How does a small helical protein hold on to a surface that is greasy in one spot and acidic in the next? This site sets aromatic rings and aliphatic side chains beside several aspartates, with threonines, serines and exposed backbone in between. A greasy binder face leaves the acids unanswered, while a highly charged one wastes the rings.

The target is the predicted pPIWI-associating nuclease group 2 domain-containing protein from Rhodopseudomonas palustris, and the binder is a 65-residue minibinder. Every structure and every binding result here is computed; none has been measured.

Target sequence: MTVTGAHQVPKLKPVEDRKLLRAIIDAVSEYDLASSPEWDQLDQLSTHTEFESIDANPDGIFEGPDNSFEAVGDVYVTLNYGDRRDSTAVSDAFPVQVAGTFDRQTGKVVVESVTIDTSSFYN
Starting binder sequence: MSKEELAEIRNALKHLIPYFKQAKKRLEEEEEKGEEIEEEIEELQIMIDILDNIVQIVLELEAAQ

Modelled complex:
């Protein structure tokens, strides 16, 4: 038995509301990645990985159904090798995709997931 | 040794660090650890420390080129 659905889910569209855009950018930059489950993926890349920042690309922020948003951006880290008193540091950055929700009445933005692409480290 | 050869060595060695750290973490997450599991964790940490030092040395040699 084959069931054919003709309806498409509405596509993501760029966030055009400047207040919402700023709120999403701020929420991404304030996300405590170092305390999240995804941090292990970065922490494993050196003996002591330091979180520097996570930033959303203003041109890569989209909203979808049910007050959802998706954002692309980058995470910046310092990879340290050697003893802590005499380590050698290497700066690196990796693409991220961020997803979450927002509340238009309160302006609250909640980051619900961050996906990190570390493939460049293994190149 | 050329800068390019050093970079190839550094890349090969730095790939091993996450591999051993993942293995160590999987063992650390075991609910009950006997002496054998604790010994394996210690051996993995020794390997991580060795790789860490070698990667640092190669990075410094690259910078000296």
């Amino acid at each position: 038995m084959t069931v054919t659905g003709a309806h498409q889910v509405p596509k993501l569209k760029p966030v055009e509301d400047r207040k919402l855009l700023r709120a999403i950018i701020d929420a991404v930059s304030e996300y405590d990645l170092a305390s999240s489950p995804e941090w292990d993926q970065l922490d494993q890349l050196s003996t002591h990985t330091e979180f520097e920042s996570i930033d959303a690309n203003p041109d890569g922020i989209f909203e979808g159904p049910d007050n959802s948003f998706e954002a692309v951006g980058d995470v910046y880290v310092t990879l340290n090798y050697g003893d802590r008193r005499d380590s050698t540091a290497v700066s690196d950055a990796f693409p991220v995709q961020v997803a979450g929700t927002f509340d238009r009445q309160t302006g609250k933005v909640v980051v619900e997931s961050v996906t990190i692409d570390t493939s460049s480290f293994y190149n | 040794m050329s800068k390019e050869e050093l970079a190839e060595i550094r890349n090969a060695l730095k790939h091993l660090i996450p591999y051993f750290k993942q293995a160590k973490k999987r063992l650390e997450e075991e609910e009950e650890k006997g002496e054998e599991i604790e010994e394996e964790i210690e051996e993995l940490q020794i390997m991580i420390d060795i790789l860490d030092n070698i990667v640092q040395i190669v990075l410094e040699l690259e910078a000296a080129q």

Two binder helices share the work. On helix 1, Ile17 and Pro18 pack against the target while Lys21 and Lys25 face its Asp43 and Asp40. On helix 2, Asp52, Val55, Gln56, Leu59 and Glu60 line up along the target's Thr47, Tyr81, Gly82 and Thr88. This is the first working design.

## Q22A + K25F

What do these two helix 1 edits do to the binder's predicted affinity? In the working design, Gln22 hydrogen-bonds to the target's Gln44, and Lys25 forms a salt bridge with its Asp40. The edits lower predicted affinity by a large margin, so the working design stays. Neither Ala22 nor Phe25 keeps a steady target contact. A likely reason is that an acidic patch has lost its positive partner.

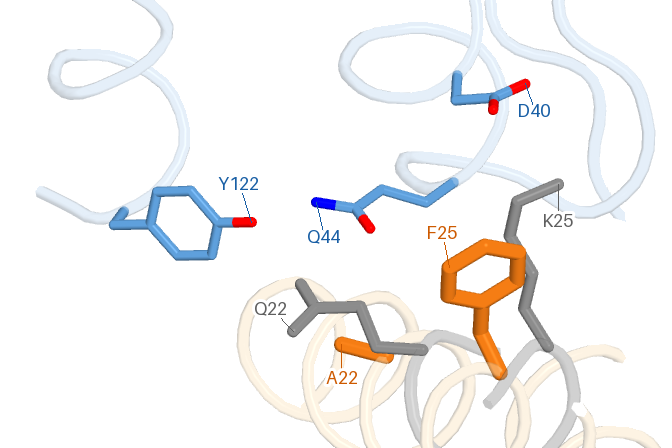
Q22A and K25F near the target's Asp40, Gln44 and Tyr122, with old side chains gray, new ones orange and target residues blue. The close-ups each come from a single predicted structure, whose polar contacts are dashed; some don't hold up in repeat predictions, and the text doesn't count them.

## H15Q + I57R + E60K

How does this triple variant stack up against the working design on predicted binding? His15, on helix 1, packs on the target's Tyr122; on helix 2, Ile57 touches nothing steadily and Glu60 hydrogen-bonds to Thr88. The variant comes out ahead and becomes the working design. Gln15 still packs on Tyr122, Arg57 makes no steady contact, and Lys60 only grazes the target's Asp86 and Thr88. Swapping a negative charge for a positive one near Asp86 may help, but the three edits are not separated.

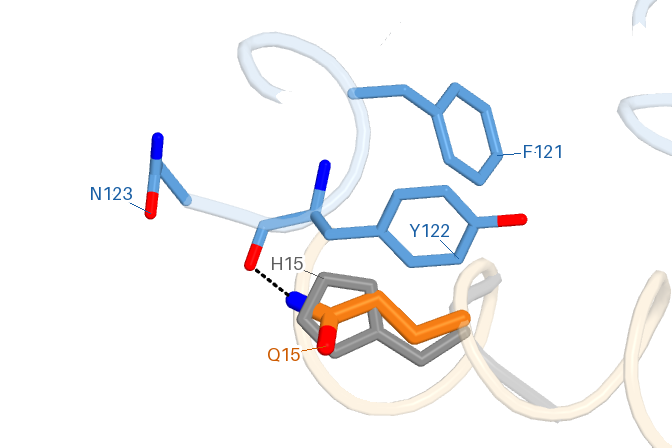
H15Q beside the target's Phe121, Tyr122 and Asn123.

## K21E + L59M

If we introduce this pair, does predicted binding go down? Lys21's side chain hydrogen-bonds to the target backbone at Asp43 and Ser46 and packs on Gln44. Leu59, on helix 2, packs on Tyr81, Thr88 and Val90. Yes, it drops sharply, and the working design stands. The model cannot place this variant with confidence, so it offers no new contacts to read. One suspicion is that Glu21 sets a negative charge against an already acidic surface.

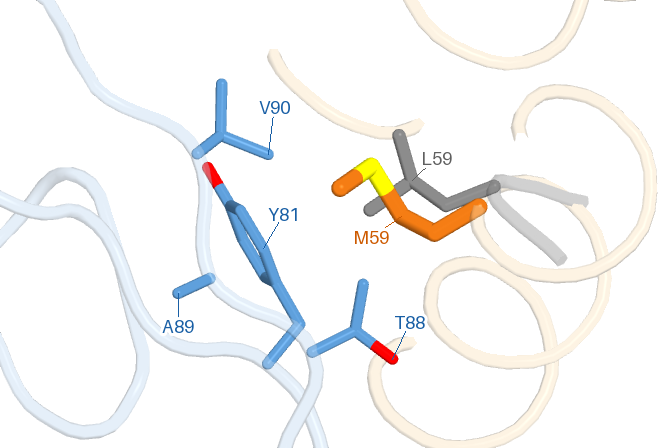
L59M, laid onto the earlier design's pose, near the target's Tyr81, Thr88, Ala89 and Val90.

## K25R + D52H

Does this pair undermine what the working design is predicted to do well? Lys25 bridges to the target's Asp40. Asp52, on helix 2, hydrogen-bonds to Thr47 and to the backbone of Gly82, and packs on Thr47 and Tyr81. Yes, badly, so the edits are dropped. Arg25 keeps the salt bridge; His52 keeps the Thr47 hydrogen bond but loses Gly82 and Tyr81. Histidine is bulkier than aspartate, so poor fit at 52 is possible, though unproven.

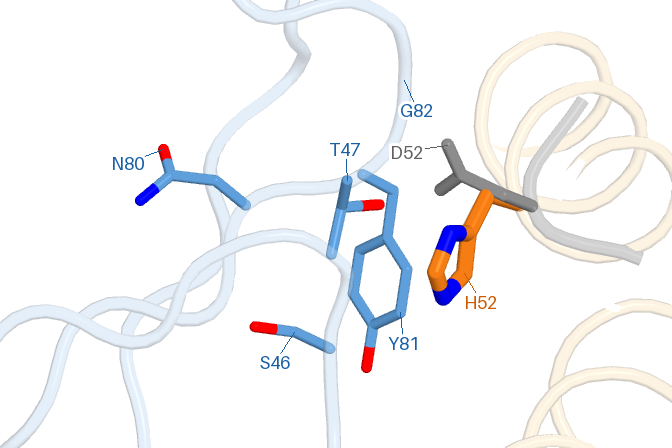
D52H near the target's Ser46, Thr47, Asn80, Tyr81 and Gly82.

## N11D + D52Y + L59E

Does this trio improve predicted binding? Asn11, on helix 1, has no steady contact. Asp52 holds the target's Thr47 and Gly82, and Leu59 packs on Tyr81, Thr88 and Val90. No, it makes it far worse, and the working design is unchanged. The predicted pose is too uncertain to give contacts. Glu59 would put a charge where a greasy side chain had packed, which is one plausible cause among three edits.

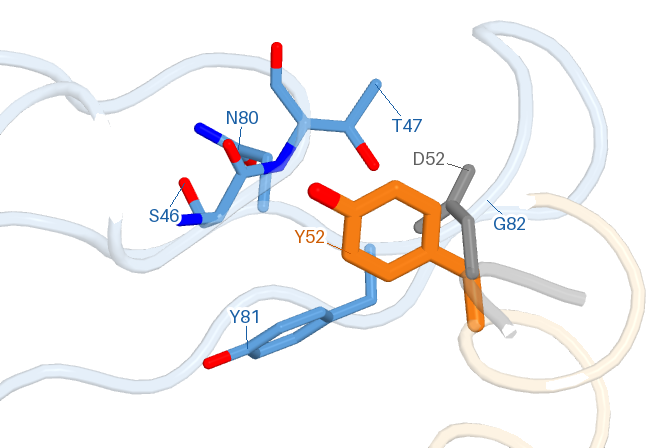
D52Y near the target's Ser46, Thr47, Asn80, Tyr81 and Gly82.

## V55M

How does this single helix 2 edit alter the predicted interaction between binder and target? Val55 packs on the target's Tyr81. The interaction is enhanced, and V55M is carried forward. Met55 packs on the same ring, and Lys14 gains a hydrogen bond to the backbone of Phe121. There are costs: Gln15 stops packing on Tyr122, Pro18 stops packing on Phe121, and the binder's Glu29 now lies near Asp40, like charge facing like. Methionine's longer, flexible side chain probably suits the ring better.

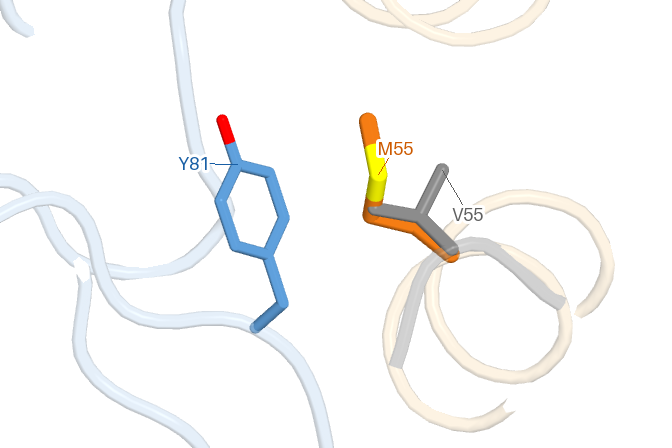
V55M against the target's Tyr81.

## L44A + Q56H

What does this helix 2 pair do to predicted affinity? Leu44 has no steady target contact. Gln56 is busy, with hydrogen bonds to Thr88 and to the backbone of Tyr81 and Asp86, and packing on Tyr81 and Gly82. Nothing meaningful: affinity holds about steady, and the working design is kept. His56 still hydrogen-bonds to Thr88 and to the backbone of Asp86, and packs more widely, while Leu59 loses Val90. Histidine, also polar, seems able to stand in for glutamine here.

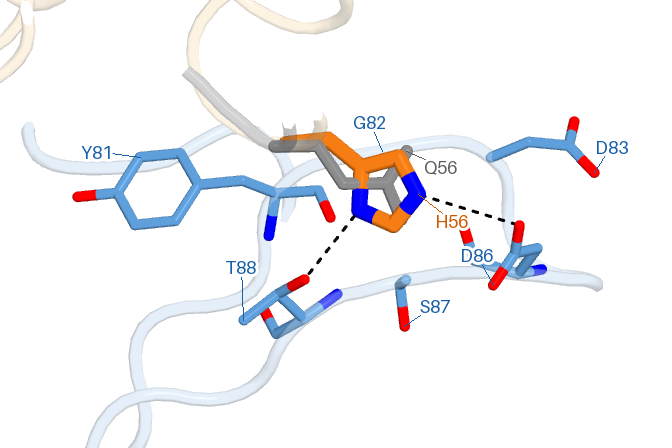
Q56H near the target's Tyr81, Gly82, Asp83, Asp86, Ser87 and Thr88.

## Q56F + L59A

How does a variant with an aromatic at 56 and a small residue at 59 stack up on predicted binding? Gln56 brings its hydrogen bonds to Thr88 and the nearby backbone; Leu59 packs on the target's Tyr81, Thr88 and Val90. It falls far behind, and the working design stays. Phe56 packs on five target residues, from Tyr81 to Thr88, but makes no hydrogen bonds, and Ala59 reaches only Thr88. Lost polar contacts and lost bulk may both matter.

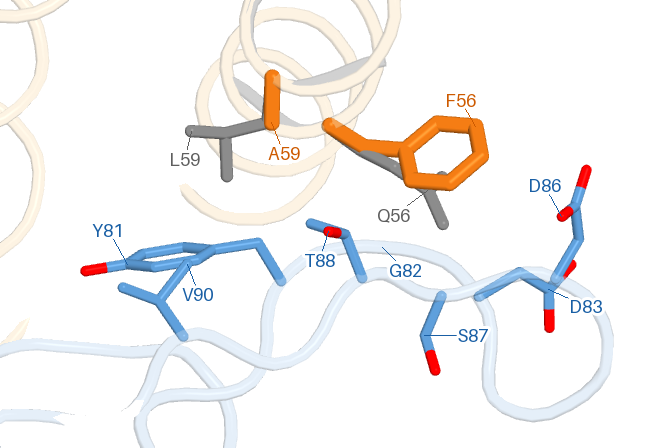
Q56F and L59A near the target's Tyr81, Gly82, Asp83, Asp86, Ser87, Thr88 and Val90.

## E38K

If we introduce this edit, does predicted binding go down? Glu38 sits on helix 2 with no steady target contact. Yes, it drops, plainly though not drastically, and Glu38 stays. Lys38 touches nothing steadily either, and the like-charge approach of Glu29 to the target's Asp40 even disappears. The contacts do not explain this result.

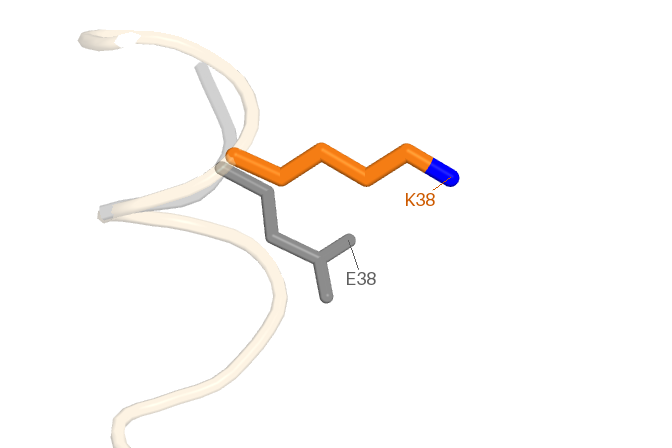
E38K, with no target residue close enough to be drawn.

## N11Q

Does this helix 1 edit undermine the working design's predicted hold on the target? Asn11 makes no steady contact. No, it keeps pace, and the working design is left as it was. Gln11 makes only marginal contact with the target's Phe121, Tyr122 and Asn123. Such faint touches probably add too little to register.

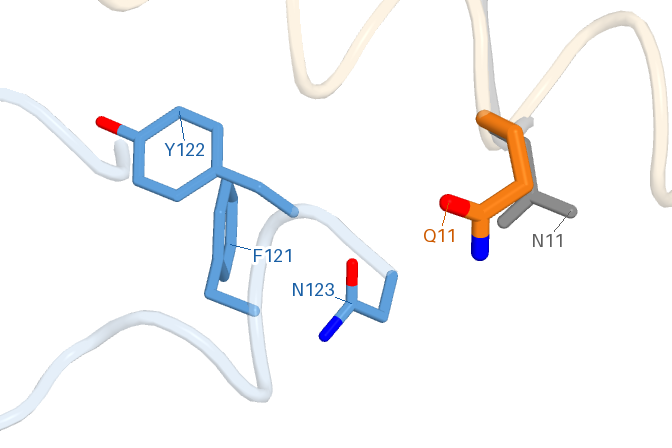
N11Q near the target's Phe121, Tyr122 and Asn123.

## K25Y + L59M

Does this pair improve predicted binding? Lys25 packs on and bridges to the target's Asp40, and Leu59 packs on Tyr81, Thr88 and Val90. No, it makes binding worse, and neither edit is kept. Tyr25 packs on Asp40 and Gln44 and hydrogen-bonds to Asp43, while Met59 touches the same three residues as leucine did. Lys21 even gains the backbone of Thr47. The likeliest loss is the positive charge facing Asp40.

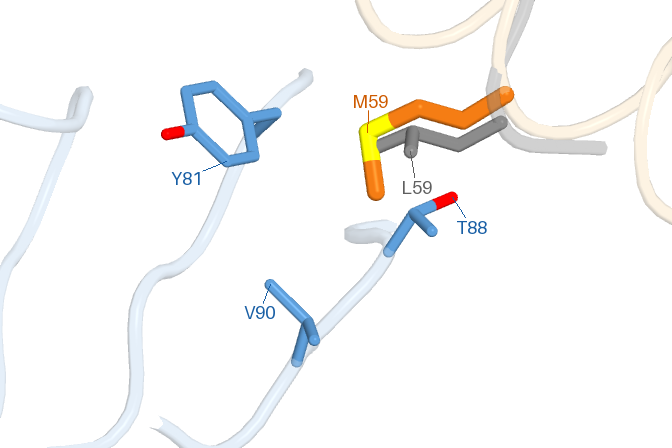
L59M near the target's Tyr81, Thr88 and Val90.

## I17S + P18S + L59I

How does this trio alter the predicted interaction? On helix 1, Ile17 packs on the target's Tyr81, and Pro18 on Gln44, Leu45 and Tyr122. On helix 2, Leu59 packs on Tyr81, Thr88 and Val90. The interaction is greatly diminished, and the working design stands. Ser17 has no steady contact and Ser18 keeps only Tyr122, while Ile59 holds all three of leucine's partners. The small, polar serines probably give up too much greasy packing.

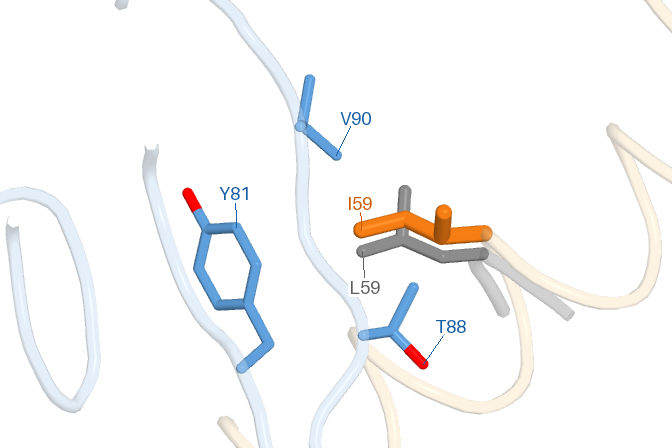
L59I near the target's Tyr81, Thr88 and Val90.

## P18R + K21L + N53Y

What does this trio do to predicted affinity? Pro18 packs on the target's Gln44, Leu45 and Tyr122. Lys21 hydrogen-bonds to the backbone of Asp43 and Ser46, and Asn53, on helix 2, has no steady contact. The trio lowers affinity by a wide margin, so all three edits are dropped. No trustworthy pose emerges. Leu21 can offer neither charge nor hydrogen bonds, which may be part of the trouble.

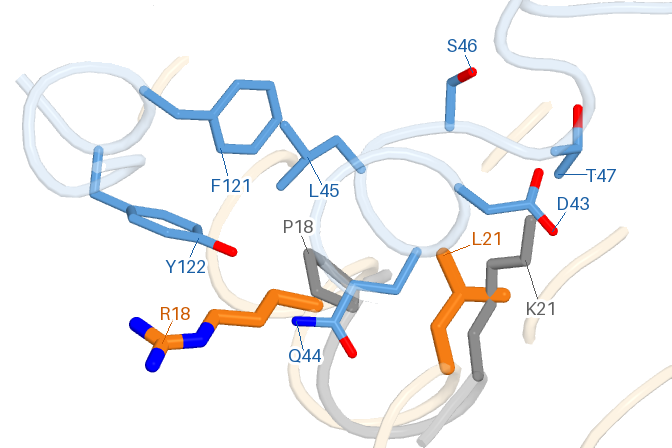
P18R and K21L near the target's Asp43, Gln44, Leu45, Ser46, Thr47, Phe121 and Tyr122.

## L59D

How does this variant, with position 59 changed alone, stack up on predicted binding? Leu59 packs on the target's Tyr81, Thr88 and Val90. It lands far behind, and leucine stays. Asp59 hydrogen-bonds to Thr88 and packs there, but Tyr81 and Val90 are lost. Gln56 also swaps its hydrogen bond to Thr88 for one to Asp86. A short, charged side chain seems a poor replacement for greasy packing.

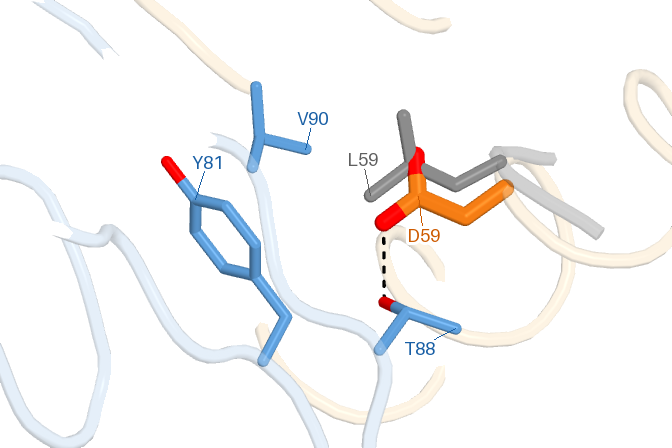
L59D near the target's Tyr81, Thr88 and Val90.

## M55G + Q56V

If we introduce these neighboring helix 2 edits, does predicted binding go down? Met55 packs on the target's Tyr81; Gln56 hydrogen-bonds to Thr88 and to the backbone of Tyr81 and Asp86. Yes, steeply, and the working design remains. Gly55 has no steady contact, and Val56 packs on Tyr81 and Asp86 without any hydrogen bond. Glycine has no side chain to pack and valine none to hydrogen-bond, so either edit could be costly.

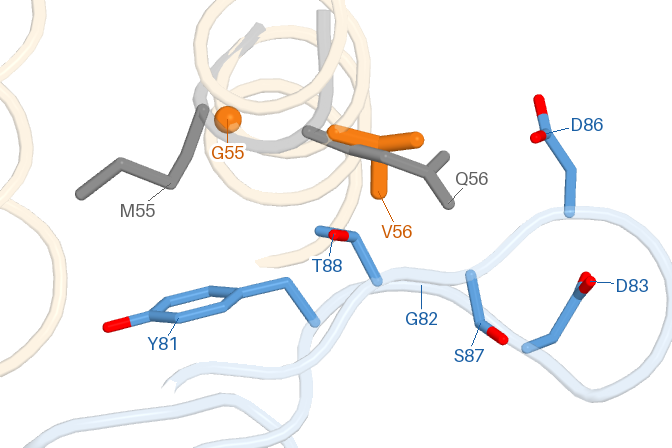
M55G and Q56V near the target's Tyr81, Gly82, Asp83, Asp86, Ser87 and Thr88.

## Q15H + M55V + R57I

Does this trio, which restores three starting residues, undermine the working design's predicted strengths? Gln15 hydrogen-bonds to the backbone of the target's Tyr122, Met55 packs on Tyr81, and Arg57 has no steady contact. Yes, severely, so none is adopted. His15 packs on Phe121 and Tyr122 and hydrogen-bonds to the backbone of Phe121; Val55 still packs on Tyr81. Lys14 loses its hydrogen bond to Phe121. Valine's shorter reach may contribute, but the contacts do not account for so large a fall.

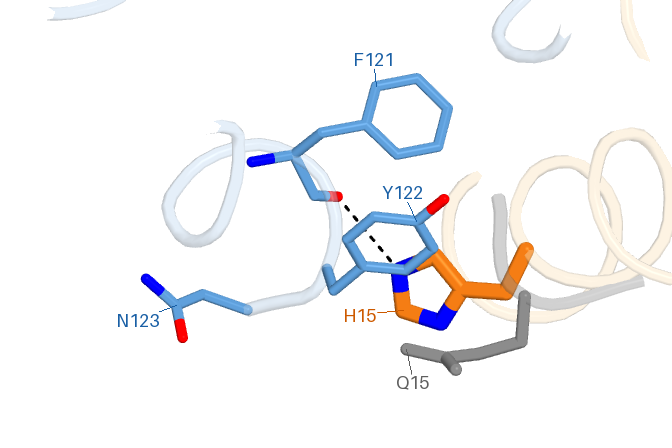
Q15H near the target's Phe121, Tyr122 and Asn123.

## P18Q + D52N

Does this pair improve predicted binding? Pro18 packs on the target's Gln44, Leu45 and Tyr122, while Asp52 hydrogen-bonds to Thr47 and the backbone of Gly82. No, it makes binding far worse, and both original residues stay. The pose is again unreliable. Polar Gln18 may suit that packing spot poorly, but the pair cannot be split.

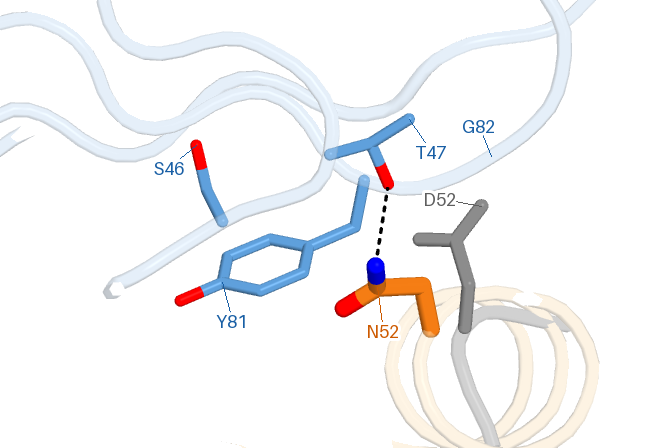
D52N near the target's Ser46, Thr47, Tyr81 and Gly82.

## D52G + Q56N

How does this helix 2 pair alter the predicted interaction? Asp52 holds the target's Thr47 and the backbone of Gly82; Gln56 hydrogen-bonds to Thr88 and to the backbone of Tyr81 and Asp86. The interaction is enhanced, and both edits are carried forward. Gly52 now makes a backbone-to-backbone hydrogen bond with Gly82. Asn56 hydrogen-bonds to both the side chains and the backbone of Asp86 and Thr88. Lys21 gains a salt bridge with Asp43, though Leu59 loses Val90. Glycine's small size may let the two backbones meet.

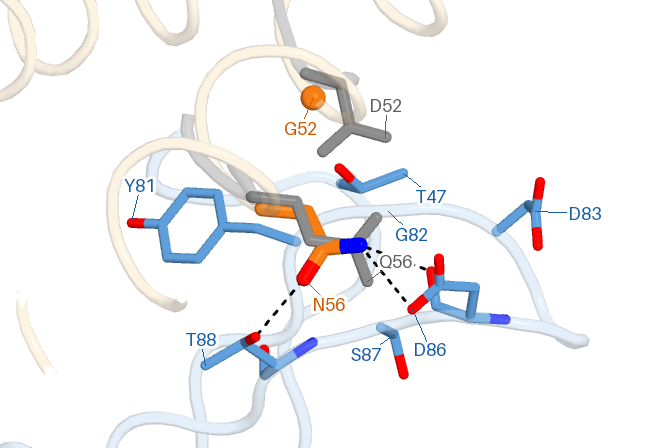
D52G and Q56N near the target's Thr47, Tyr81, Gly82, Asp83, Asp86, Ser87 and Thr88.

## What this target wants

The last working design is the best overall, and is predicted to bind far better than the start. It carries H15Q, V55M, I57R, E60K, D52G and Q56N.

Final binder sequence: MSKEELAEIRNALKQLIPYFKQAKKRLEEEEEKGEEIEEEIEELQIMIDILGNIMNRVLKLEAAQ

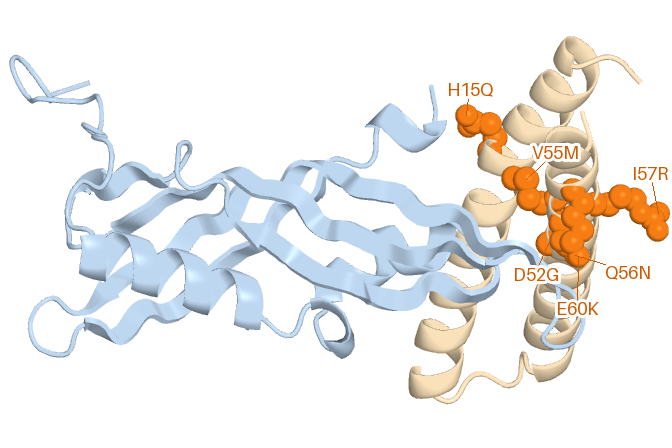
The whole final complex, target pale blue and binder pale orange, with side chains that differ from the start as orange spheres.

What, then, do the predictions favor? On helix 1, they favor lysine at 21 and 25, facing the target's Asp43 and Asp40. Variants without a positive charge at either position all fare worse, though always in company. Arginine at 25 keeps the salt bridge, but its one trial also changes 52, so it remains open. Ile17 and Pro18 supply packing, and every replacement tried there sits in a losing combination.

On helix 2, position 59 wants a greasy side chain against Tyr81 and Thr88: aspartate alone is very costly. Methionine and isoleucine keep the contacts but appear only in losing combinations. At 55, methionine beats valine in a direct swap. Position 56 favors a side chain that can hydrogen-bond around Asp86 and Thr88; asparagine sits in the best design, histidine roughly holds level, and phenylalanine and valine appear only in variants that fall far behind. Glycine at 52 succeeds alongside Asn56, so its own share is unknown. Lys60 ends in a salt bridge with Asp86, a sensible match for an acidic site.

What should be avoided? Negative charge at 21 or 59, and greasy replacements that give up hydrogen bonds at 56. Contact is not the whole story, either: Glu38 touches nothing, yet changing it to lysine is predicted to hurt.